# Fitting a nanobody to a HicB family protein

How can a binder grip a surface that mixes many negative charges with nonpolar side chains and exposed backbone? This site on a bacterial HicB family protein poses that problem across a helix, strands and loops. The binder is a nanobody with three recognition loops, CDR1, CDR2 and CDR3.

Target: MKDFLEYKDYLGSVHFNADDEIFYGKIECIDDLISFEGNTVNDLKTAFIEAVEDYIELCKEAGKPAEKSYKGSFNIRISPAIHKKAKRQAIMQGISLNQFIQQAVEQAVTYNARQI

Starting nanobody: QVQLQESGGGLVQAGGSLRLSCAASGRTDRIKTMGWFRKAPGKEREFVAAIKLFGDRLYYADSVKGRFAFSRDNAKNTVYLQMNSLKPEDTAVYYCVAIRLSLEVIDDPKNFHYWGQGTQVTVSS

Here is the predicted structure of the unmutated complex.
């Protein structure tokens, strides 16, 4: 996973800001919008670990969950052509569009989990 | 544990100036973001200004841009808010805020863990 850091089951994205000449990232899959920065790759990695540790501690002190709540419902935007093809496939298989999308997503995340 | 102590509030005539100070003490080495919020009677807490300490990046609410200037003295763990061209609508309790995280959303008071006691600024017409 070329552009991500991992620590204690948190993912951190990795980016470079050319105007400021810094590395930065964001902690993914949480409700809060937390970033971290570094002037070098090693500084960025350290900043990520510290951000995760500080986030966990502050959530504990505030009595709030440290990760994103997922209810299984979300909105997507896909091309009209793919939308039509997905609907057709769902009809041919005798399932709803929602069921077809869930199966496709399950397959995709199962495949990616095997590559970790 | 971070403690924040504001000072410099007071009564001033419209068009005047005040300089607020906020001294941080305790575990200040991990502070990533500091800022100012204000609360006027009958209004919700309003973002005024913030600094992300990495790179000294400054952010201002539109209502104060060009009139207020945020600065810091890293050696003294102190931040300042220079308030110029004050208006009666600037009347509020001003709170210094801090957190040990680099926030993407810096204008939401719920995102700041450490708050000072507040200092009253009153601008007479």
């Amino acid at each position: 996973m070329k552009d991500f850091l991992e620590y204690k089951d948190y993912l951190g994205s990795v980016h470079f800001n050319a105007d400021d000449e810094i590395f930065y990232g964001k902690i993914e899959c949480i409700d809060d919008l937390i970033s971290f920065e570094g002037n070098t790759v090693n500084d960025l990695k350290t900043a990520f670990i510290e951000a995760v540790e500080d986030y966990i501690e502050l959530c504990k002190e505030a009595g709030k969950p440290a990760e994103k709540s997922y209810k299984g419902s979300f909105n997507i935007r896909i091309s009209p052509a793919i939308h039509k093809k997905a609907k057709r496939q769902a009809i041919m298989q005798g399932i709803s569009l929602n069921q077809f999308i869930q199966q496709a997503v399950e397959q995709a995340v199962t495949y990616n989990a095997r590559q970790i | 544990q971070v403690q924040l102590q504001e000072s410099g509030g007071g009564l001033v005539q419209a068009g005047g100036s005040l300089r607020l100070s906020c001294a941080a003490s305790g575990r200040t080495d991990r502070i990533k973001t500091m800022g100012w919020f204000r609360k006027a009677p009958g209004k919700e807490r309003e973002f005024v200004a913030a600094i992300k300490l990495f790179g000294d990046r400054l952010y201002y609410a539109d209502s104060v841009k060009g009139r207020f200037a945020f600065s810091r003295d890293n050696a003294k763990n102190t931040v300042y808010l220079q308030m110029n061209s004050l208006k009666p609508e600037d009347t509020a309790v001003y709170y210094c805020v801090a957190i040990r995280l680099s926030l993407e959303v810096i204008d939401d008071p719920k995102n700041f863990h450490y708050w000072g006691q507040g200092t009253q600024v009153t601008v007479s017409s």

All structures and binding effects here come from computation rather than experiment. Numbering runs sequentially along each chain, without an antibody scheme. Every edit is to the binder, and each variant is compared with the baseline, the best design so far.

## CDR3 between strand and helix

Binder Leu103 only grazes target Leu33. Binder Glu104 packs against target Lys26 and Leu33, forming a salt bridge with the first and a backbone hydrogen bond with the second. What follows from L103Y with E104Y?

Prediction: Affinity is expected to rise, and this variant becomes the baseline. Tyr103 packs against target Asp32 and Ile34, while Tyr104 keeps the backbone bond and covers target Lys26, Leu33, Ile34 and Ser35. Broader packing may outweigh losing the salt bridge and a hydrogen bond from binder Ser102 to target Glu37, though the credit cannot be divided between the edits.

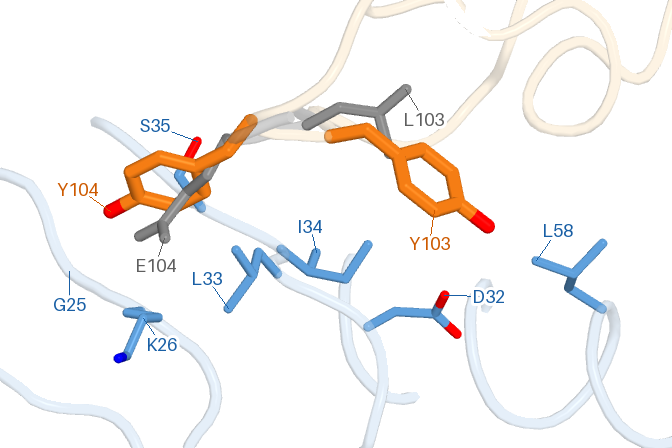
L103Y and E104Y near target Lys26 and Asp32 to Ser35, with old side chains gray, new ones orange and target residues blue. Each close-up shows one of several predicted models, with close polar atoms joined by dashes; only those that persist from model to model count as bonds in the text.

Binder Ser102 hydrogen-bonds to target Ser35 through both backbone and side chain. What does S102G do?

Prediction: It is predicted to weaken binding greatly, and no reliable pose emerges. Glycine lacks the hydroxyl and is more flexible, which may loosen the pairing with the target strand.

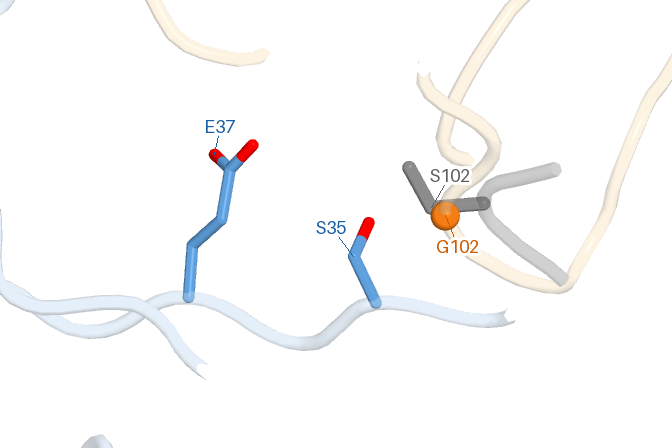
S102G beside target Ser35 and Glu37.

Binder Arg100 lies against target Asp54 and forms salt bridges with it and Glu57. How does R100V fare?

Prediction: Predicted affinity is far lower, and the binder cannot be placed with confidence. Short, uncharged valine presumably leaves these helix carboxylates without a partner.

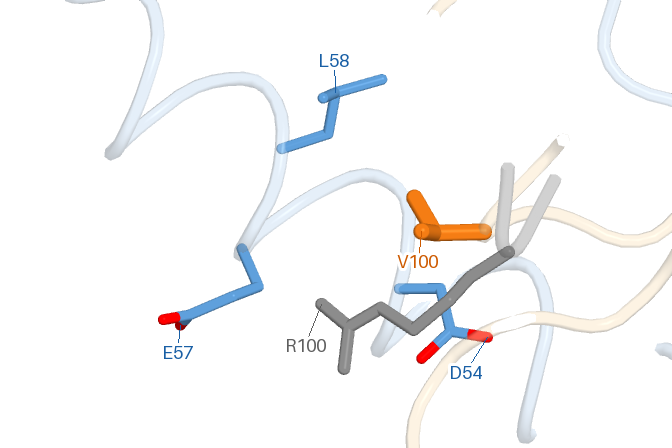
R100V near target Asp54, Glu57 and Leu58.

## CDR1, CDR2 and the acidic patches

Binder Arg30 packs against target Glu50, hydrogen-bonds to its backbone and forms a salt bridge with target Asp54. What if R30Y is combined with S102Y, at the contact with target Ser35?

Prediction: The pair is expected to hurt badly, leaving the pose uncertain. Lost charge or crowding at the strand could be responsible.

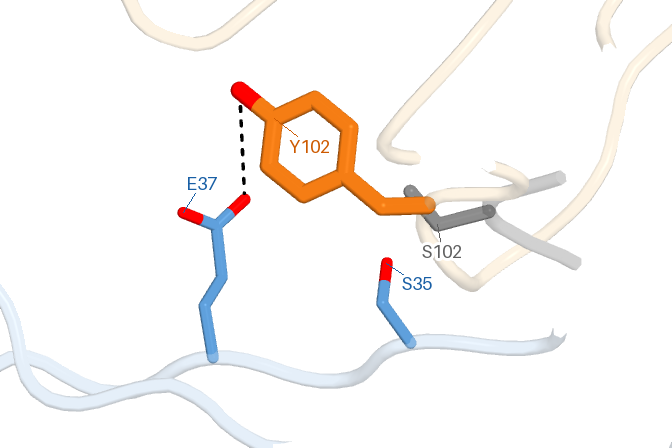
S102Y beside target Ser35 and Glu37.

Binder Arg57 forms a salt bridge with target Asp20. What happens when R57N accompanies S102G, again opposite target Ser35?

Prediction: Modelled binding is much weaker, with no dependable pose. S102G does this alone, so the variant says little about Arg57.

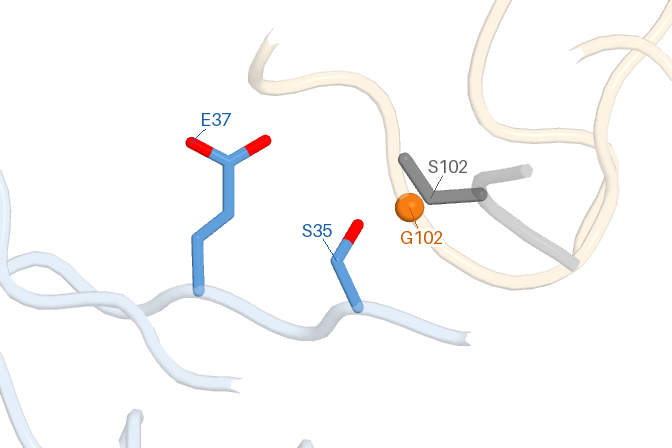
S102G with target Ser35 and Glu37.

Neither Gly55 nor Phe112 of the binder makes steady contact with the target. Do G55R and F112Y matter?

Prediction: Together they are predicted to strengthen binding, and both join the baseline. Arg55 hydrogen-bonds to target Asn39 and the backbone of target Asp20 and Glu21, while Tyr112 has no lasting contact. The new bonds are a plausible cause, but neither edit is tested alone.

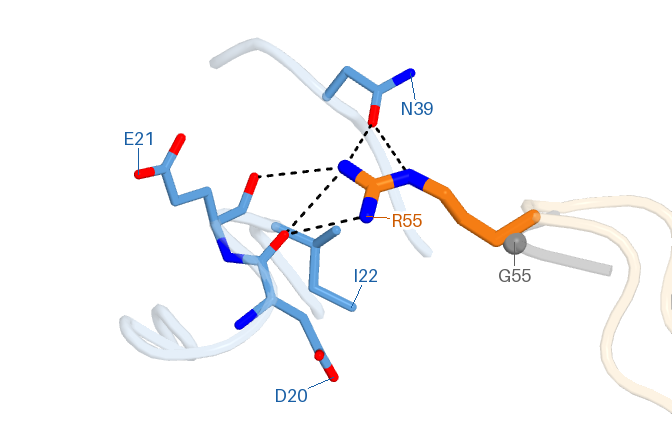
G55R near target Asp20, Glu21, Ile22 and Asn39.

Binder Arg55 now links target Asp20, Glu21 and Asn39. What is the effect of R55T?

Prediction: Predicted affinity is lower. Thr55 merely brushes target Asp20 and Ile22, and binder Phe54 loses its packing against target Asn39. Arginine's reach and multiple hydrogen-bond donors seem to suit this spot.

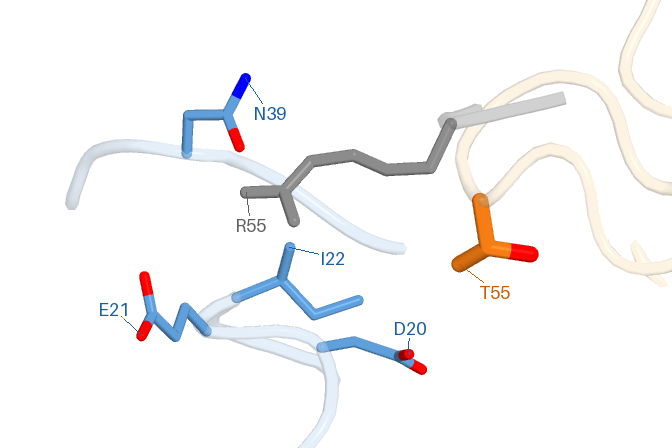
R55T near target Asp20, Glu21, Ile22 and Asn39.

In this baseline, binder Arg30 keeps its contacts and forms salt bridges with both target Glu50 and Asp54. What does R30Y do by itself?

Prediction: It is expected to hurt severely, and no convincing pose is found. A neutral ring apparently cannot replace a positive charge between these acids.

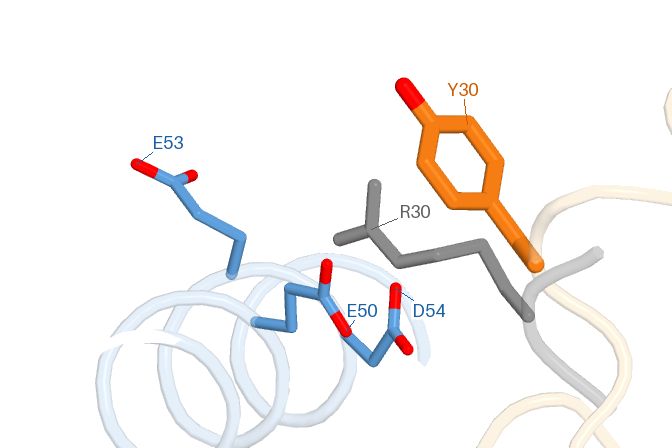
R30Y near target Glu50, Glu53 and Asp54.

## The nonpolar face of the helix

Binder Ile99 packs against target Leu58. How does I99T change things?

Prediction: It is expected to help binding and enters the baseline. Thr99 has no steady contact with the target, so the contacts do not explain the gain.

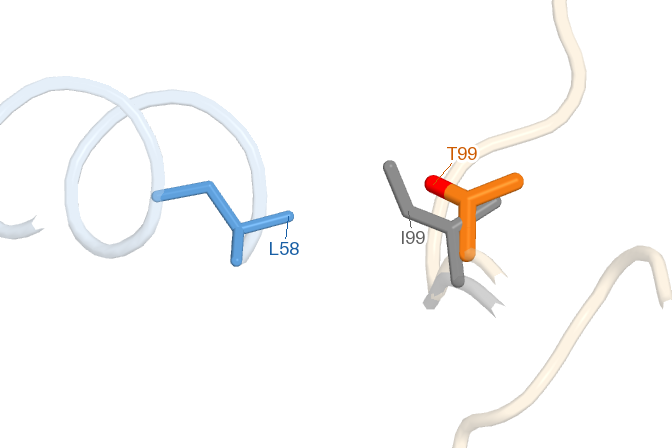
I99T near target Leu58.

Binder Leu101 nestles among target Ile34, Ala51, Asp54, Tyr55 and Leu58. What comes of L101F?

Prediction: The edit is predicted to weaken binding. Phe101 keeps these neighbours except Ala51, and binder Ser102 regains its hydrogen bond to target Glu37. The flat ring probably fits the hollow less well than branched leucine.

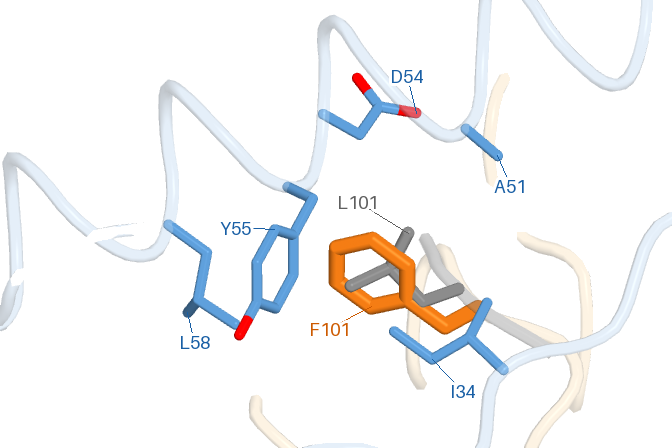
L101F among target Ile34, Ala51, Asp54, Tyr55 and Leu58.

Binder Ser102 bonds to target Ser35, and binder Tyr104 covers target Lys26 and Leu33 to Ser35. What about S102G with Y104R?

Prediction: Predicted affinity falls. Both positions keep their backbone bonds, but Gly102 lacks the side-chain bond, Arg104 packs only against target Leu33, and binder Leu101 loses target Ala51. Either edit may contribute. A pose survives here, so glycine at 102 does not always prevent docking.

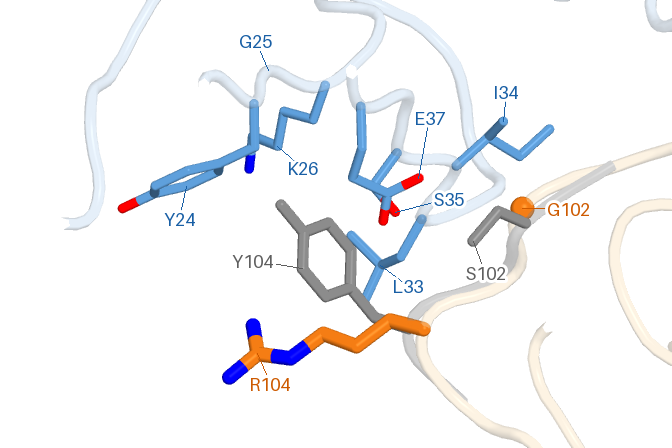
S102G and Y104R near target Lys26, Leu33, Ile34, Ser35 and Glu37.

Binder Arg30 pairs with target Glu50 and Asp54, while binder Leu101 fills the hollow by target Ile34 and Tyr55. How do R30G and L101E fare together?

Prediction: Computed binding is far weaker, with no trustworthy pose. One edit removes salt bridges, and the other probably forces a negative charge into nonpolar surroundings beside target Asp54. Their shares are unknown.

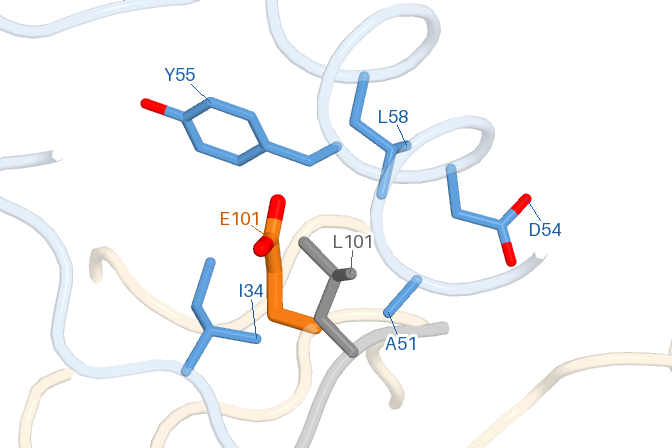
L101E, laid onto the earlier design's pose, among target Ile34, Ala51, Asp54, Tyr55 and Leu58.

## Aromatic contacts and their surroundings

Binder Phe54 rests on target Ile22, Glu37, Gly38 and Asn39, and binder Tyr104 on the patch around target Leu33. What if F54Y and Y104F add a hydroxyl to one ring and remove it from the other?

Prediction: The exchange is expected to hurt greatly, and the pose becomes unreliable. Position 54 may lack room for a hydroxyl, or position 104 may benefit from one.

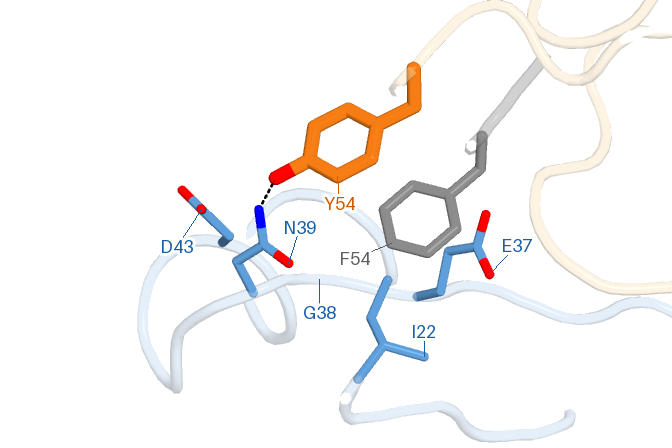
F54Y near target Ile22, Glu37, Gly38, Asn39 and Asp43.

Binder Met34 has no steady target contact, while binder Tyr103 packs against target Asp32 and Ile34. What results from M34S with Y103L?

Prediction: Predicted affinity is much lower. Ser34 makes no steady contact either, and Leu103 just skims target Ser35. Binder Leu101 loses target Ala51, and binder Tyr104 loses its backbone bond. This is despite new salt bridges from binder Lys52 and Arg100 to target Glu37 and Glu61, respectively, and a hydrogen bond from binder Ser102 to target Glu37. Lost ring packing or a disturbed nanobody core could be the cause.

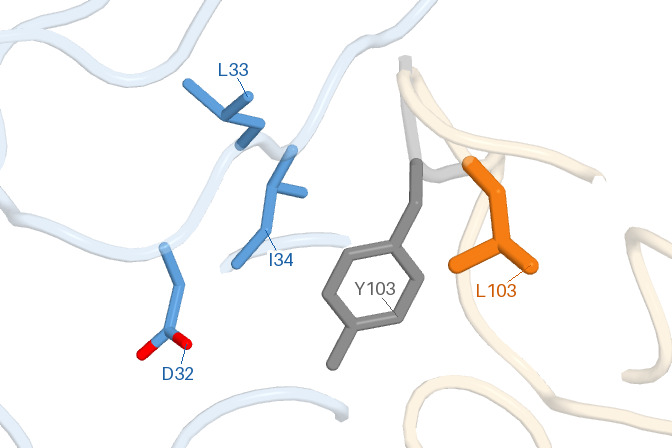
Y103L near target Asp32, Leu33 and Ile34.

Binder Lys52 lightly touches target Ser35, as binder Tyr114 does target Leu58. What do K52S and Y114R do?

Prediction: They are predicted to weaken binding sharply, leaving no credible pose. Such light contacts do not explain this, though either residue might support the loops' shape.

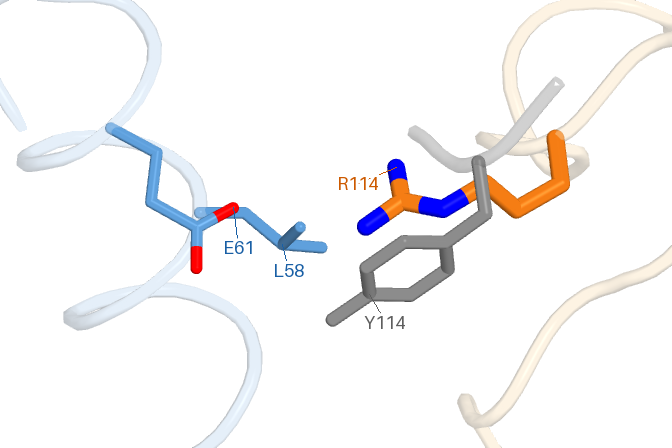
Y114R near target Leu58 and Glu61.

Binder Phe54 sits against target Ile22 and Glu37 to Asn39, with binder Tyr104 over target Lys26 and Leu33 to Ser35. How does F54K with Y104F compare?

Prediction: Expected affinity drops steeply, and no pose is well supported. Lysine may be a poor substitute for the ring, but both variants that change position 54 also carry Y104F, so the cause stays open.

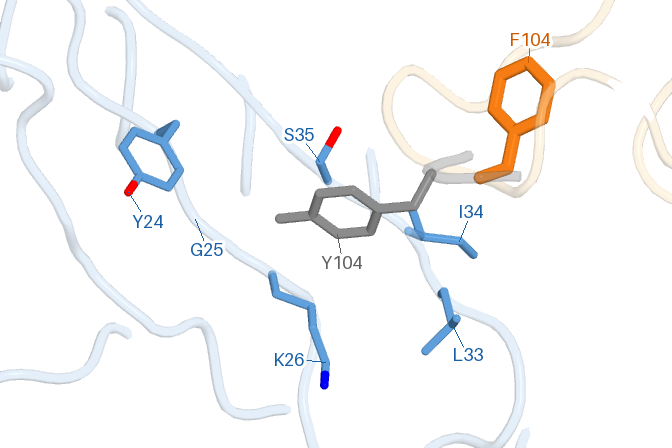
Y104F, laid onto the earlier design's pose, near target Lys26, Leu33, Ile34 and Ser35.

## What this target wants

The best design carries G55R, I99T, L103Y, E104Y and F112Y. Its predicted binding is far better than the starting nanobody's, and its interface is modelled with moderate confidence.

Best design: QVQLQESGGGLVQAGGSLRLSCAASGRTDRIKTMGWFRKAPGKEREFVAAIKLFRDRLYYADSVKGRFAFSRDNAKNTVYLQMNSLKPEDTAVYYCVATRLSYYVIDDPKNYHYWGQGTQVTVSS

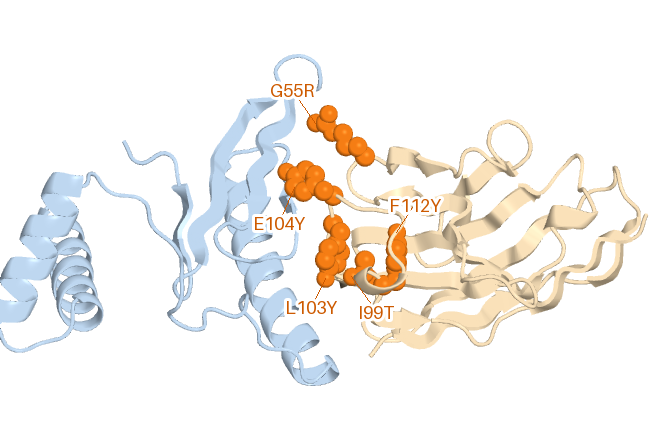
The whole final complex, with the target pale blue, the binder pale orange and side chains that differ from the start as orange spheres.

The predictions favor arginine at binder positions 30 and 100 facing the acidic helix, where binder Lys32 also pairs with target Glu50. They favor another arginine at 55, reaching target Asn39 and the backbone of Asp20 and Glu21. In CDR3 they prefer threonine at 99, leucine in the hollow at 101 and serine at 102 against target Ser35. The binder's Tyr103, Tyr104 and Phe54 supply broad packing, although the evidence for each comes from paired edits.

The predictions argue against neutralizing those arginines, putting a ring at 101 or stripping the side chain from 102. They also advise caution with lightly contacting binder residues such as Lys52 and Tyr114, and against assuming that extra salt bridges can make up for lost fit.